Minibinder design against ribosomal protein uL18

The starting design is an 89-residue, three-helix minibinder modelled against large ribosomal subunit protein uL18 from Treponema denticola.

Starting design: MLELSNEIADLHQWAAFVMNETESEEIKEVADEYADFLQEKQEIVFGYMLNGASSEEEERRIRREVRRIRRSVRRNSRRYRRRLYRLMQ

Target: MDKKRNDKDRKRFKRKMHIRKSIFGTAERPRMTVFRSNKRISVQVIDDVEGKTLAAVSTMEEALRSLKVNVESGAKVGEEIGKRLKEKNIDTVVFDRNGYLYHGVVKAVADGARKTGIKF

A model of the two together, with the target as the first chain:
Amino acid sequence: MDKKRNDKDRKRFKRKMHIRKSIFGTAERPRMTVFRSNKRISVQVIDDVEGKTLAAVSTMEEALRSLKVNVESGAKVGEEIGKRLKEKNIDTVVFDRNGYLYHGVVKAVADGARKTGIKF
Amino acid sequence: MLELSNEIADLHQWAAFVMNETESEEIKEVADEYADFLQEKQEIVFGYMLNGASSEEEERRIRREVRRIRRSVRRNSRRYRRRLYRLMQ
Repeated sequence: MDKKRNDKDRKRFKRKMHIRKSIFGTAERPRMTVFRSNKRISVQVIDDVEGKTLAAVSTMEEALRSLKVNVESGAKVGEEIGKRLKEKNIDTVVFDRNGYLYHGVVKAVADGARKTGIKF
Repeated sequence: MLELSNEIADLHQWAAFVMNETESEEIKEVADEYADFLQEKQEIVFGYMLNGASSEEEERRIRREVRRIRRSVRRNSRRYRRRLYRLMQ
């Protein structure tokens, strides 16, 4: 391993450690946040004023447990969270991609929710 | 609970950043393992935020569990960070 390159990476990652840009949700325009790993996709919709989760979807739920982490599953997760939001009369959210690049699975979740009529 | 969920989200965002920027497969694997751990804890916390408590007794139980999760998150985050920085040396 190149020692100089690793030291540059170490310093860069330390600088990035602690502050993400705040995305703030309200009851009328809550924060839709997406978590993903190689194993699971999770979406939470949060009212930051009240400190409450208004809706959620996870591939850990029994009905969704067979979904893998891919674009097709991301779209299904997005459709499901959009449906749950509509049932609660929520049609507008602020999208928080939680540090992930906006493509692949994360984009698919957003696209799936948009398909149900959710506005970003 | 919202403070803990935001702390977990910040750590998860950092793990995602590491995975996006590194060319090392070993560092990617450790960062993914960390992200999986954080997601698992976050699911529990969000569950409490969604469902709430039906009694004072349940509320006290949830508070104890949240404190346990916070300690676990902080302890394991130090361990994962140490592993990652070691690989970066």

The binder's second helix lies across the target's strands, from Phe35 to Thr53. Its first helix meets the target's Asn98–Leu101 loop and helical Phe13, and its third touches the same target helix. All structures are computed, and each binding change reflects how a prediction model scores the interface, with nothing measured. Every round alters the template, the best binder so far.

1. D32E with Q39K is expected to reduce affinity. In helix 2, binder Asp32 hydrogen-bonds to target Asn38, while binder Gln39 rests against target Phe35, Arg36 and Arg40 and bonds to Ser37 and Ser42. The variant cannot be placed reliably. A lysine between two arginines may be repelled, though the longer Glu32 could also be responsible.

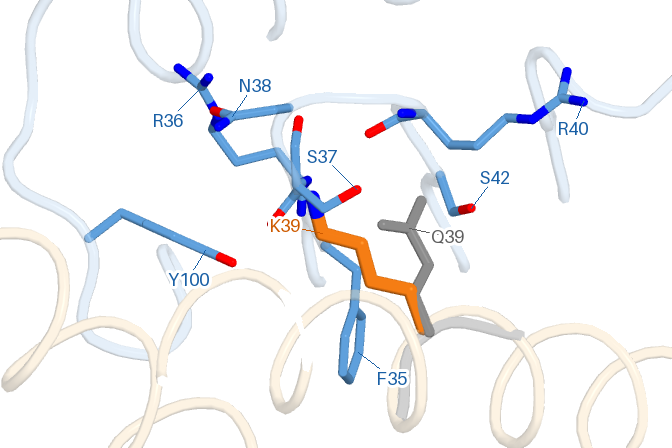
Q39K overlaid on the earlier pose near target Phe35, Arg36 and Arg40, with the old side chain gray, the new one orange and target residues blue. Dashes in these pictures mark polar contacts in a single prediction; a bond that most other predictions lack is treated as absent in the text.

2. D10S with L50V is inferior by the score. Binder Asp10 in helix 1 only grazes target His18, and Leu50 in helix 2 leans on target Thr53. No dependable pose emerges, but valine's shorter reach and weaker helix preference are plausible costs.

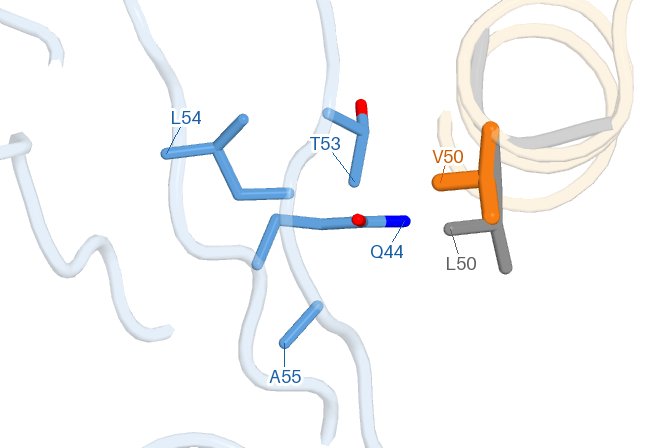
L50V overlaid on the earlier pose near target Thr53, Leu54 and Ala55.

3. H12F with F46S is expected to enhance affinity greatly. In helix 1, binder His12 contacts target Phe35 and hydrogen-bonds to Tyr100; phenylalanine instead lies against Phe35, Arg36 and Asn98. In helix 2, binder Phe46 covers target Gln44 and Ile46; serine keeps the Gln44 contact and bonds to Thr53. A small polar group may let the helix settle onto these strands. Both substitutions enter the template.

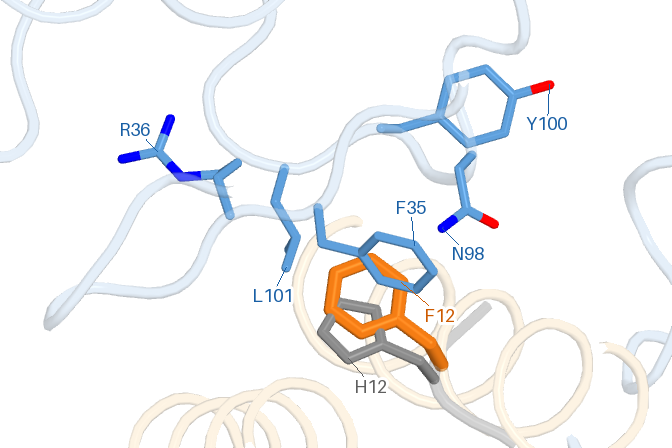
H12F beside target Phe35, Arg36, Asn98 and Tyr100.

4. A16F with E21Q, both in helix 1, is far inferior by the score. Binder Ala16 hardly reaches target Tyr100, whereas phenylalanine presses on Tyr100 and Arg36. Binder Gln21 loses the glutamate's salt bridge to target Arg12 and its Phe13 contact. Binder residues 12 and 13 also lose contacts with target Asn98, suggesting that the new ring displaces the helix.

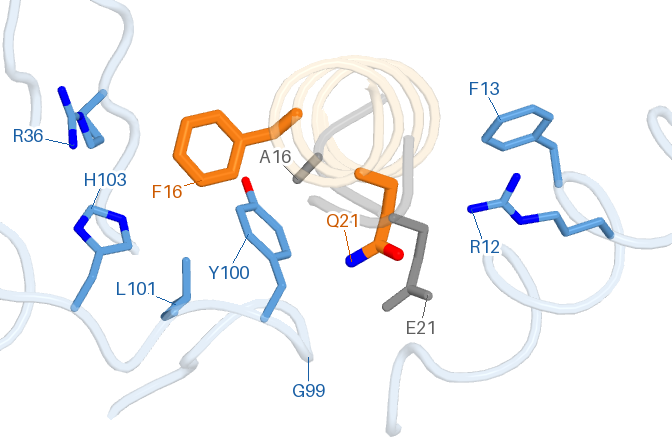
E21Q and A16F with target Arg12, Phe13, Arg36 and Tyr100.

5. M49D with Y85Q should sharply reduce predicted affinity. Binder Met49 in helix 2 lies against target Lys52 and makes a backbone hydrogen bond with Thr53; aspartate touches both and bonds to Thr53. In helix 3, binder Tyr85 rests on target Arg10 and Lys14, but glutamine finds no lasting partner. The polar bonds apparently cannot replace the packing of two large side chains.

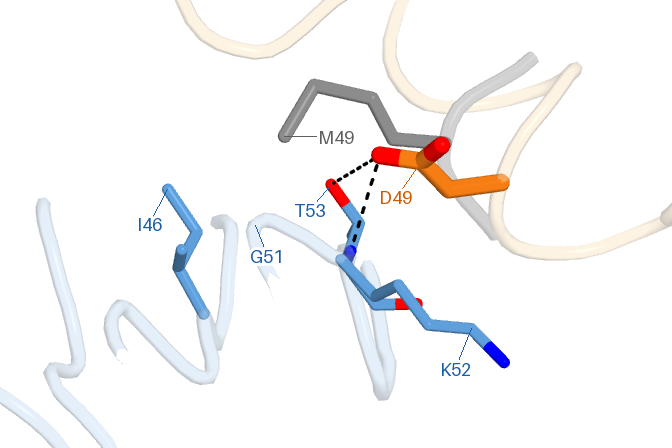
M49D beside target Gly51, Lys52 and Thr53.

6. The score falls steeply with E21M and Q42W. Methionine cannot keep binder Glu21's salt bridge to target Arg12, and tryptophan adds bulk in helix 2 where binder Gln42 meets target Phe35. Crowding is plausible, but the variant's pose is too uncertain to show it.

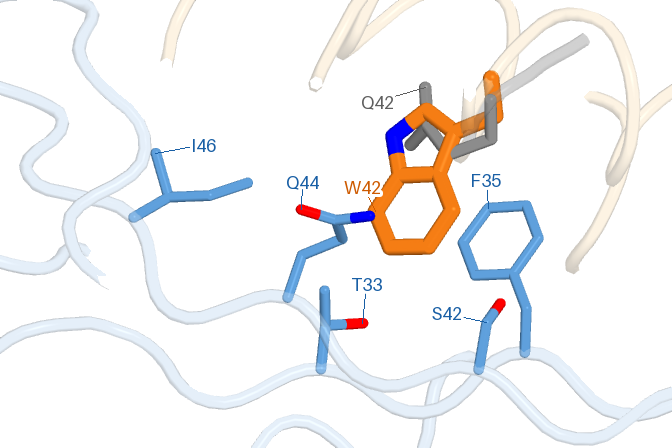
Q42W near target Thr33, Phe35 and Gln44.

7. A16N with D36N is expected to reduce affinity markedly. Binder Asn16 gains a hydrogen bond to target Tyr100. In helix 2, binder Asn36 keeps the aspartate's bond to target Ser37 but loses its salt bridge to Arg40. Removing an acid beside target Lys39 and Arg40 is a likely cost, as is enlarging position 16.

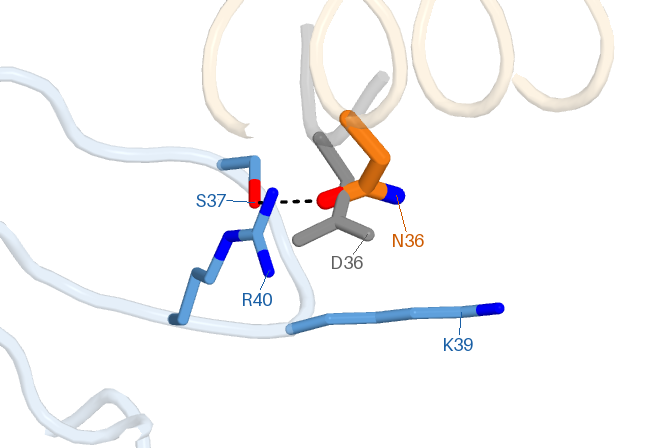
D36N beside target Ser37, Lys39 and Arg40.

8. L2K with S46H is inferior by the score. At the start of helix 1, lysine trades binder Leu2's packing on target Asp48 for a bond to its backbone. Binder His46 touches target Gln44, Ile46 and Thr53, more than serine does, yet binder Phe12 and Gln39 lose target Arg36. Bulk at 46 may shift the binder.

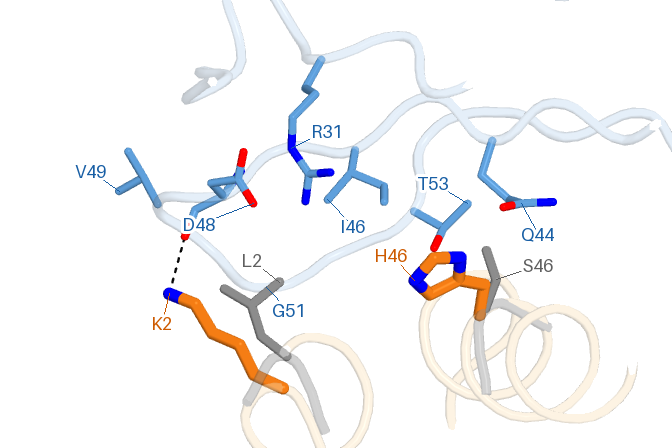
S46H and L2K with target Gln44, Ile46, Asp48 and Thr53.

9. Q13R with L50M is expected to enhance affinity. In helix 1, binder Arg13 keeps glutamine's packing and hydrogen bond with target Asn98. Binder Met50 stays on target Thr53 and exchanges Leu54 for Ala55, perhaps because a flexible chain fits the strand better. These modest contact changes leave the cause unclear. Both substitutions join the template.

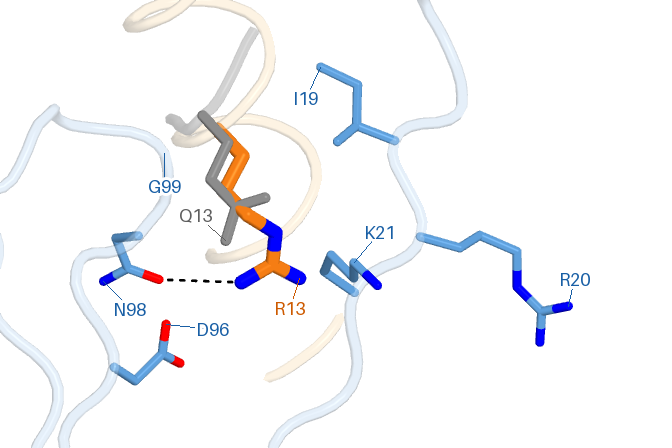
Q13R near target Ile19, Asp96 and Asn98.

10. N20R with Q42R scores far below the template. Binder residue 20 in helix 1 only brushes the target's Gly99–Tyr100 loop before and after, and residue 42 stays on target Phe35. Binder Phe12, Met19 and Asp36 lose their respective packing on target Asn98, Tyr100 and Ser37. Two more positive charges probably suit this basic target poorly.

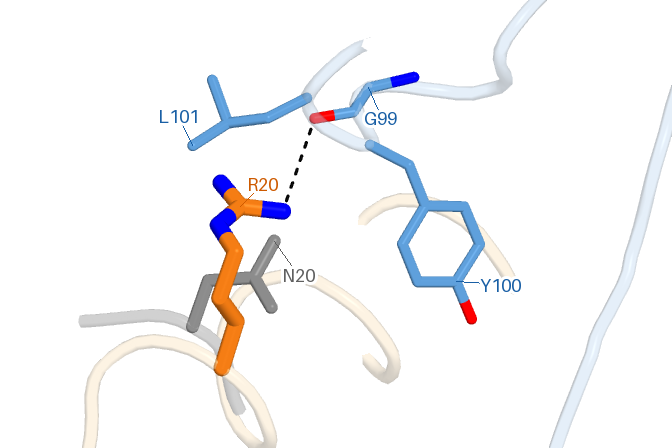
N20R beside target Gly99, Tyr100 and Leu101.

11. R13E with S46E is expected to reduce affinity severely. The substitutions replace the binder's bonding partners for target Asn98 and Thr53, and no trustworthy pose results. Glutamate at 13 may be repelled by target Asp96, and at 46 it may be too large.

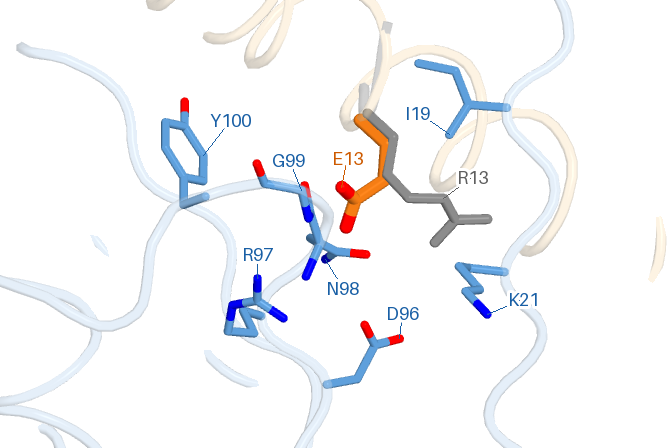
R13E overlaid on the earlier pose near target Asp96 and Asn98.

12. F17W with M88L leaves the score essentially level, and the template stands. In helix 1, binder Trp17 keeps phenylalanine's contacts with target Phe13 and Lys16 and swaps Ile19 for Arg12. In helix 3, binder Leu88 keeps methionine's contacts with target Arg10 and Phe13 and adds Asp9. Similar nonpolar groups seem interchangeable here.

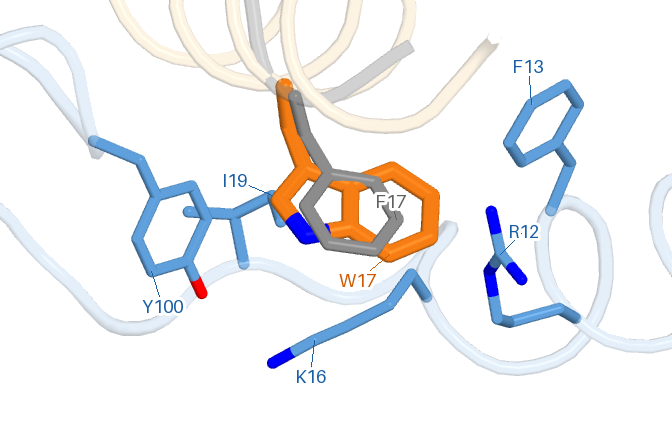
F17W beside target Arg12, Phe13, Lys16 and Ile19.

13. F17H with E21D has little effect on expected affinity and is not kept. Neither new side chain holds a steady contact, so packing on target Phe13 and the salt bridge to Arg12 disappear. This patch appears dispensable, which points toward A16F and Q42W as the likelier problems in rounds 4 and 6.

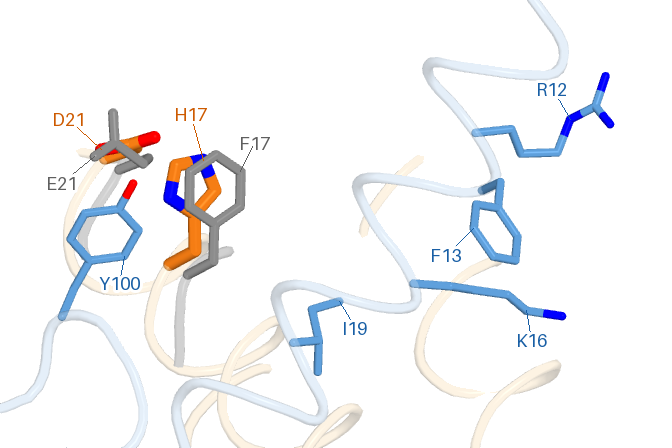
F17H and E21D near target Arg12, Phe13 and Lys16.

14. M49H with M88Q is inferior by the score. Binder His49 only skims target Gly51, Lys52 and Thr53, losing the backbone bond, and binder Gln88 loosens from target Arg10 and Phe13. Both sites may prefer a flexible nonpolar chain.

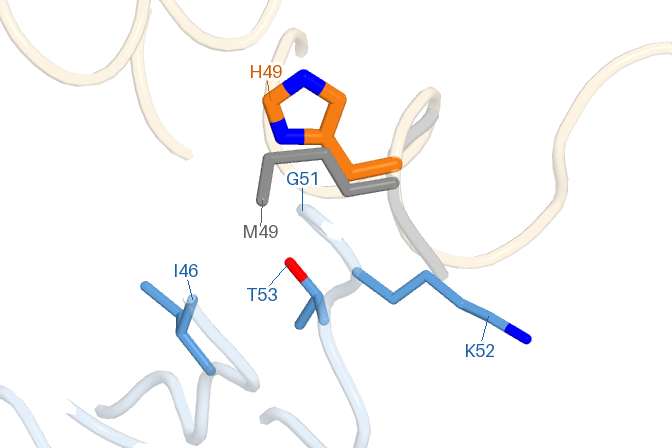
M49H beside target Gly51, Lys52 and Thr53.

15. N20K with M50N brings a large drop in expected affinity. Binder Lys20 has no stable target contact, and binder Asn50 keeps target Thr53 but loses Ala55. As in earlier rounds, a shorter residue at 50 and a positive charge at 20 each accompany a loss, so either could contribute.

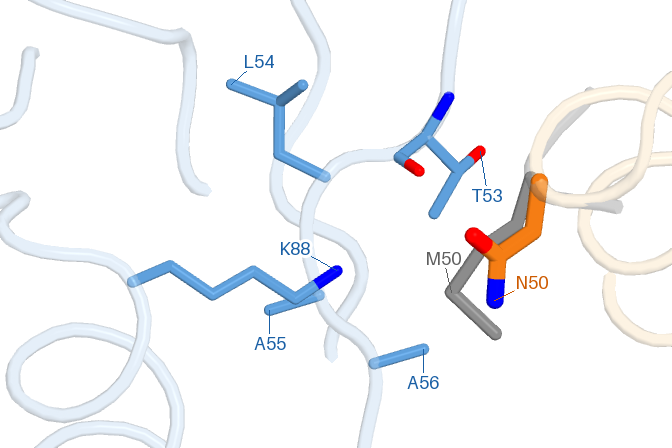
M50N near target Thr53, Ala55 and Ala56.

16. F12H with R13Q, restoring two starting residues, scores about the same, so the template is retained. Binder His12 keeps target Phe35 and bonds to the Arg36 backbone in place of packing on Asn98 and Tyr100. Binder Gln13 still holds target Asn98. This suggests that F46S and L50M supply most of the earlier gains.

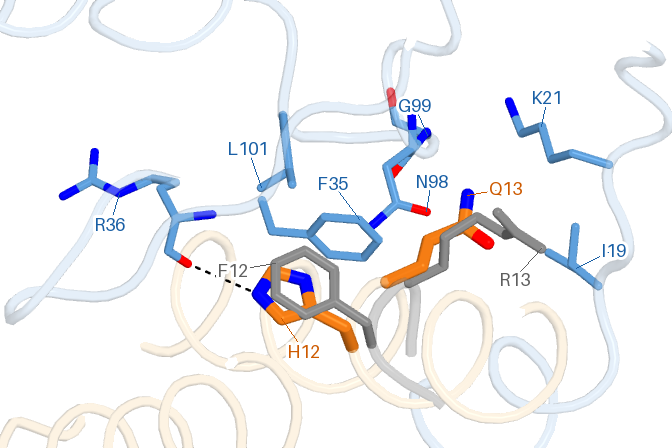
R13Q and F12H with target Phe35, Arg36 and Asn98.

17. A9N with Q39M is superior by the score. In helix 1, binder Ala9 scarcely meets the target, whereas asparagine packs on Phe35 and bonds to Asn98. Binder Met39 gives up glutamine's hydrogen bonds but nestles among target Phe35, Arg36, Ser37, Arg40 and Ile41, plausibly using the nonpolar stems of the arginines. Both substitutions are kept, with their separate shares unknown.

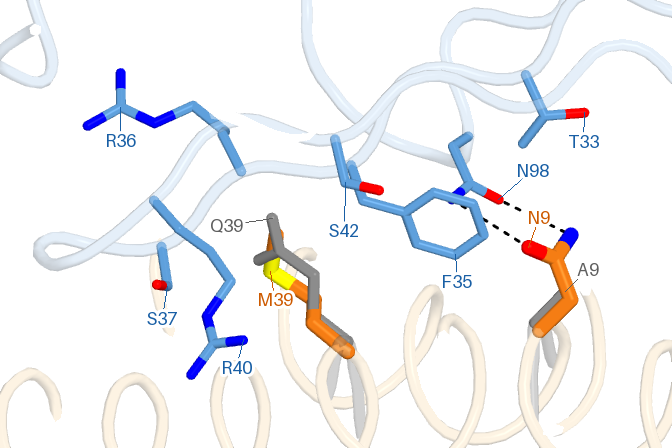
Q39M and A9N with target Phe35, Arg36, Arg40 and Asn98.

The best design carries A9N, H12F, Q13R, Q39M, F46S and L50M. It is far superior to the start by the score, and its interface is predicted with confidence.

Final design: MLELSNEINDLFRWAAFVMNETESEEIKEVADEYADFLMEKQEIVSGYMMNGASSEEEERRIRREVRRIRRSVRRNSRRYRRRLYRLMQ

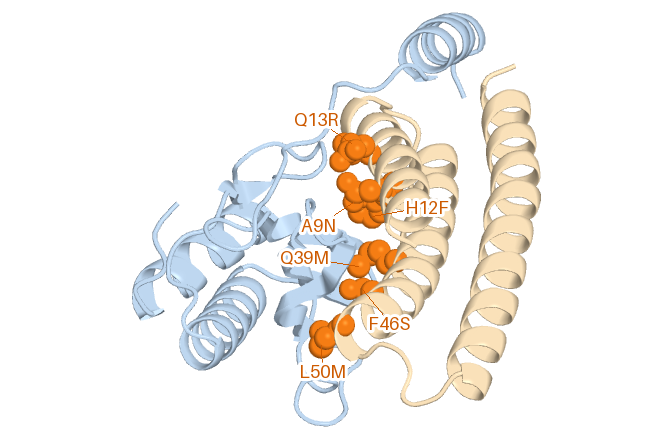
The final complex, with the target pale blue, the binder pale orange and side chains that differ from the start as orange spheres.

The predictions favor a binder that surrounds target Phe35 and follows the strands to Thr53 and Ala55, though paired substitutions make each preference an inference. On helix 2, that means methionine at 39, glutamine at 42, a small polar serine at 46 and methionines at 49 and 50, with Asp36 facing target Arg40. On helix 1, it means a ring at 12, hydrogen-bonding residues at 9 and 13 for target Asn98, and a small alanine at 16 beside target Tyr100. Binder positions 17 and 21 appear tolerant, while helix 3 seems best served by tyrosine at 85 and a nonpolar chain at 88.

The predictions disfavor added positive charge at binder positions 20, 39 and 42, extra bulk at 16, 42 and 46, and short or polar replacements at 49 and 50. Extra contacts at one position are no guarantee of a better score, especially when the binder loses its hold elsewhere.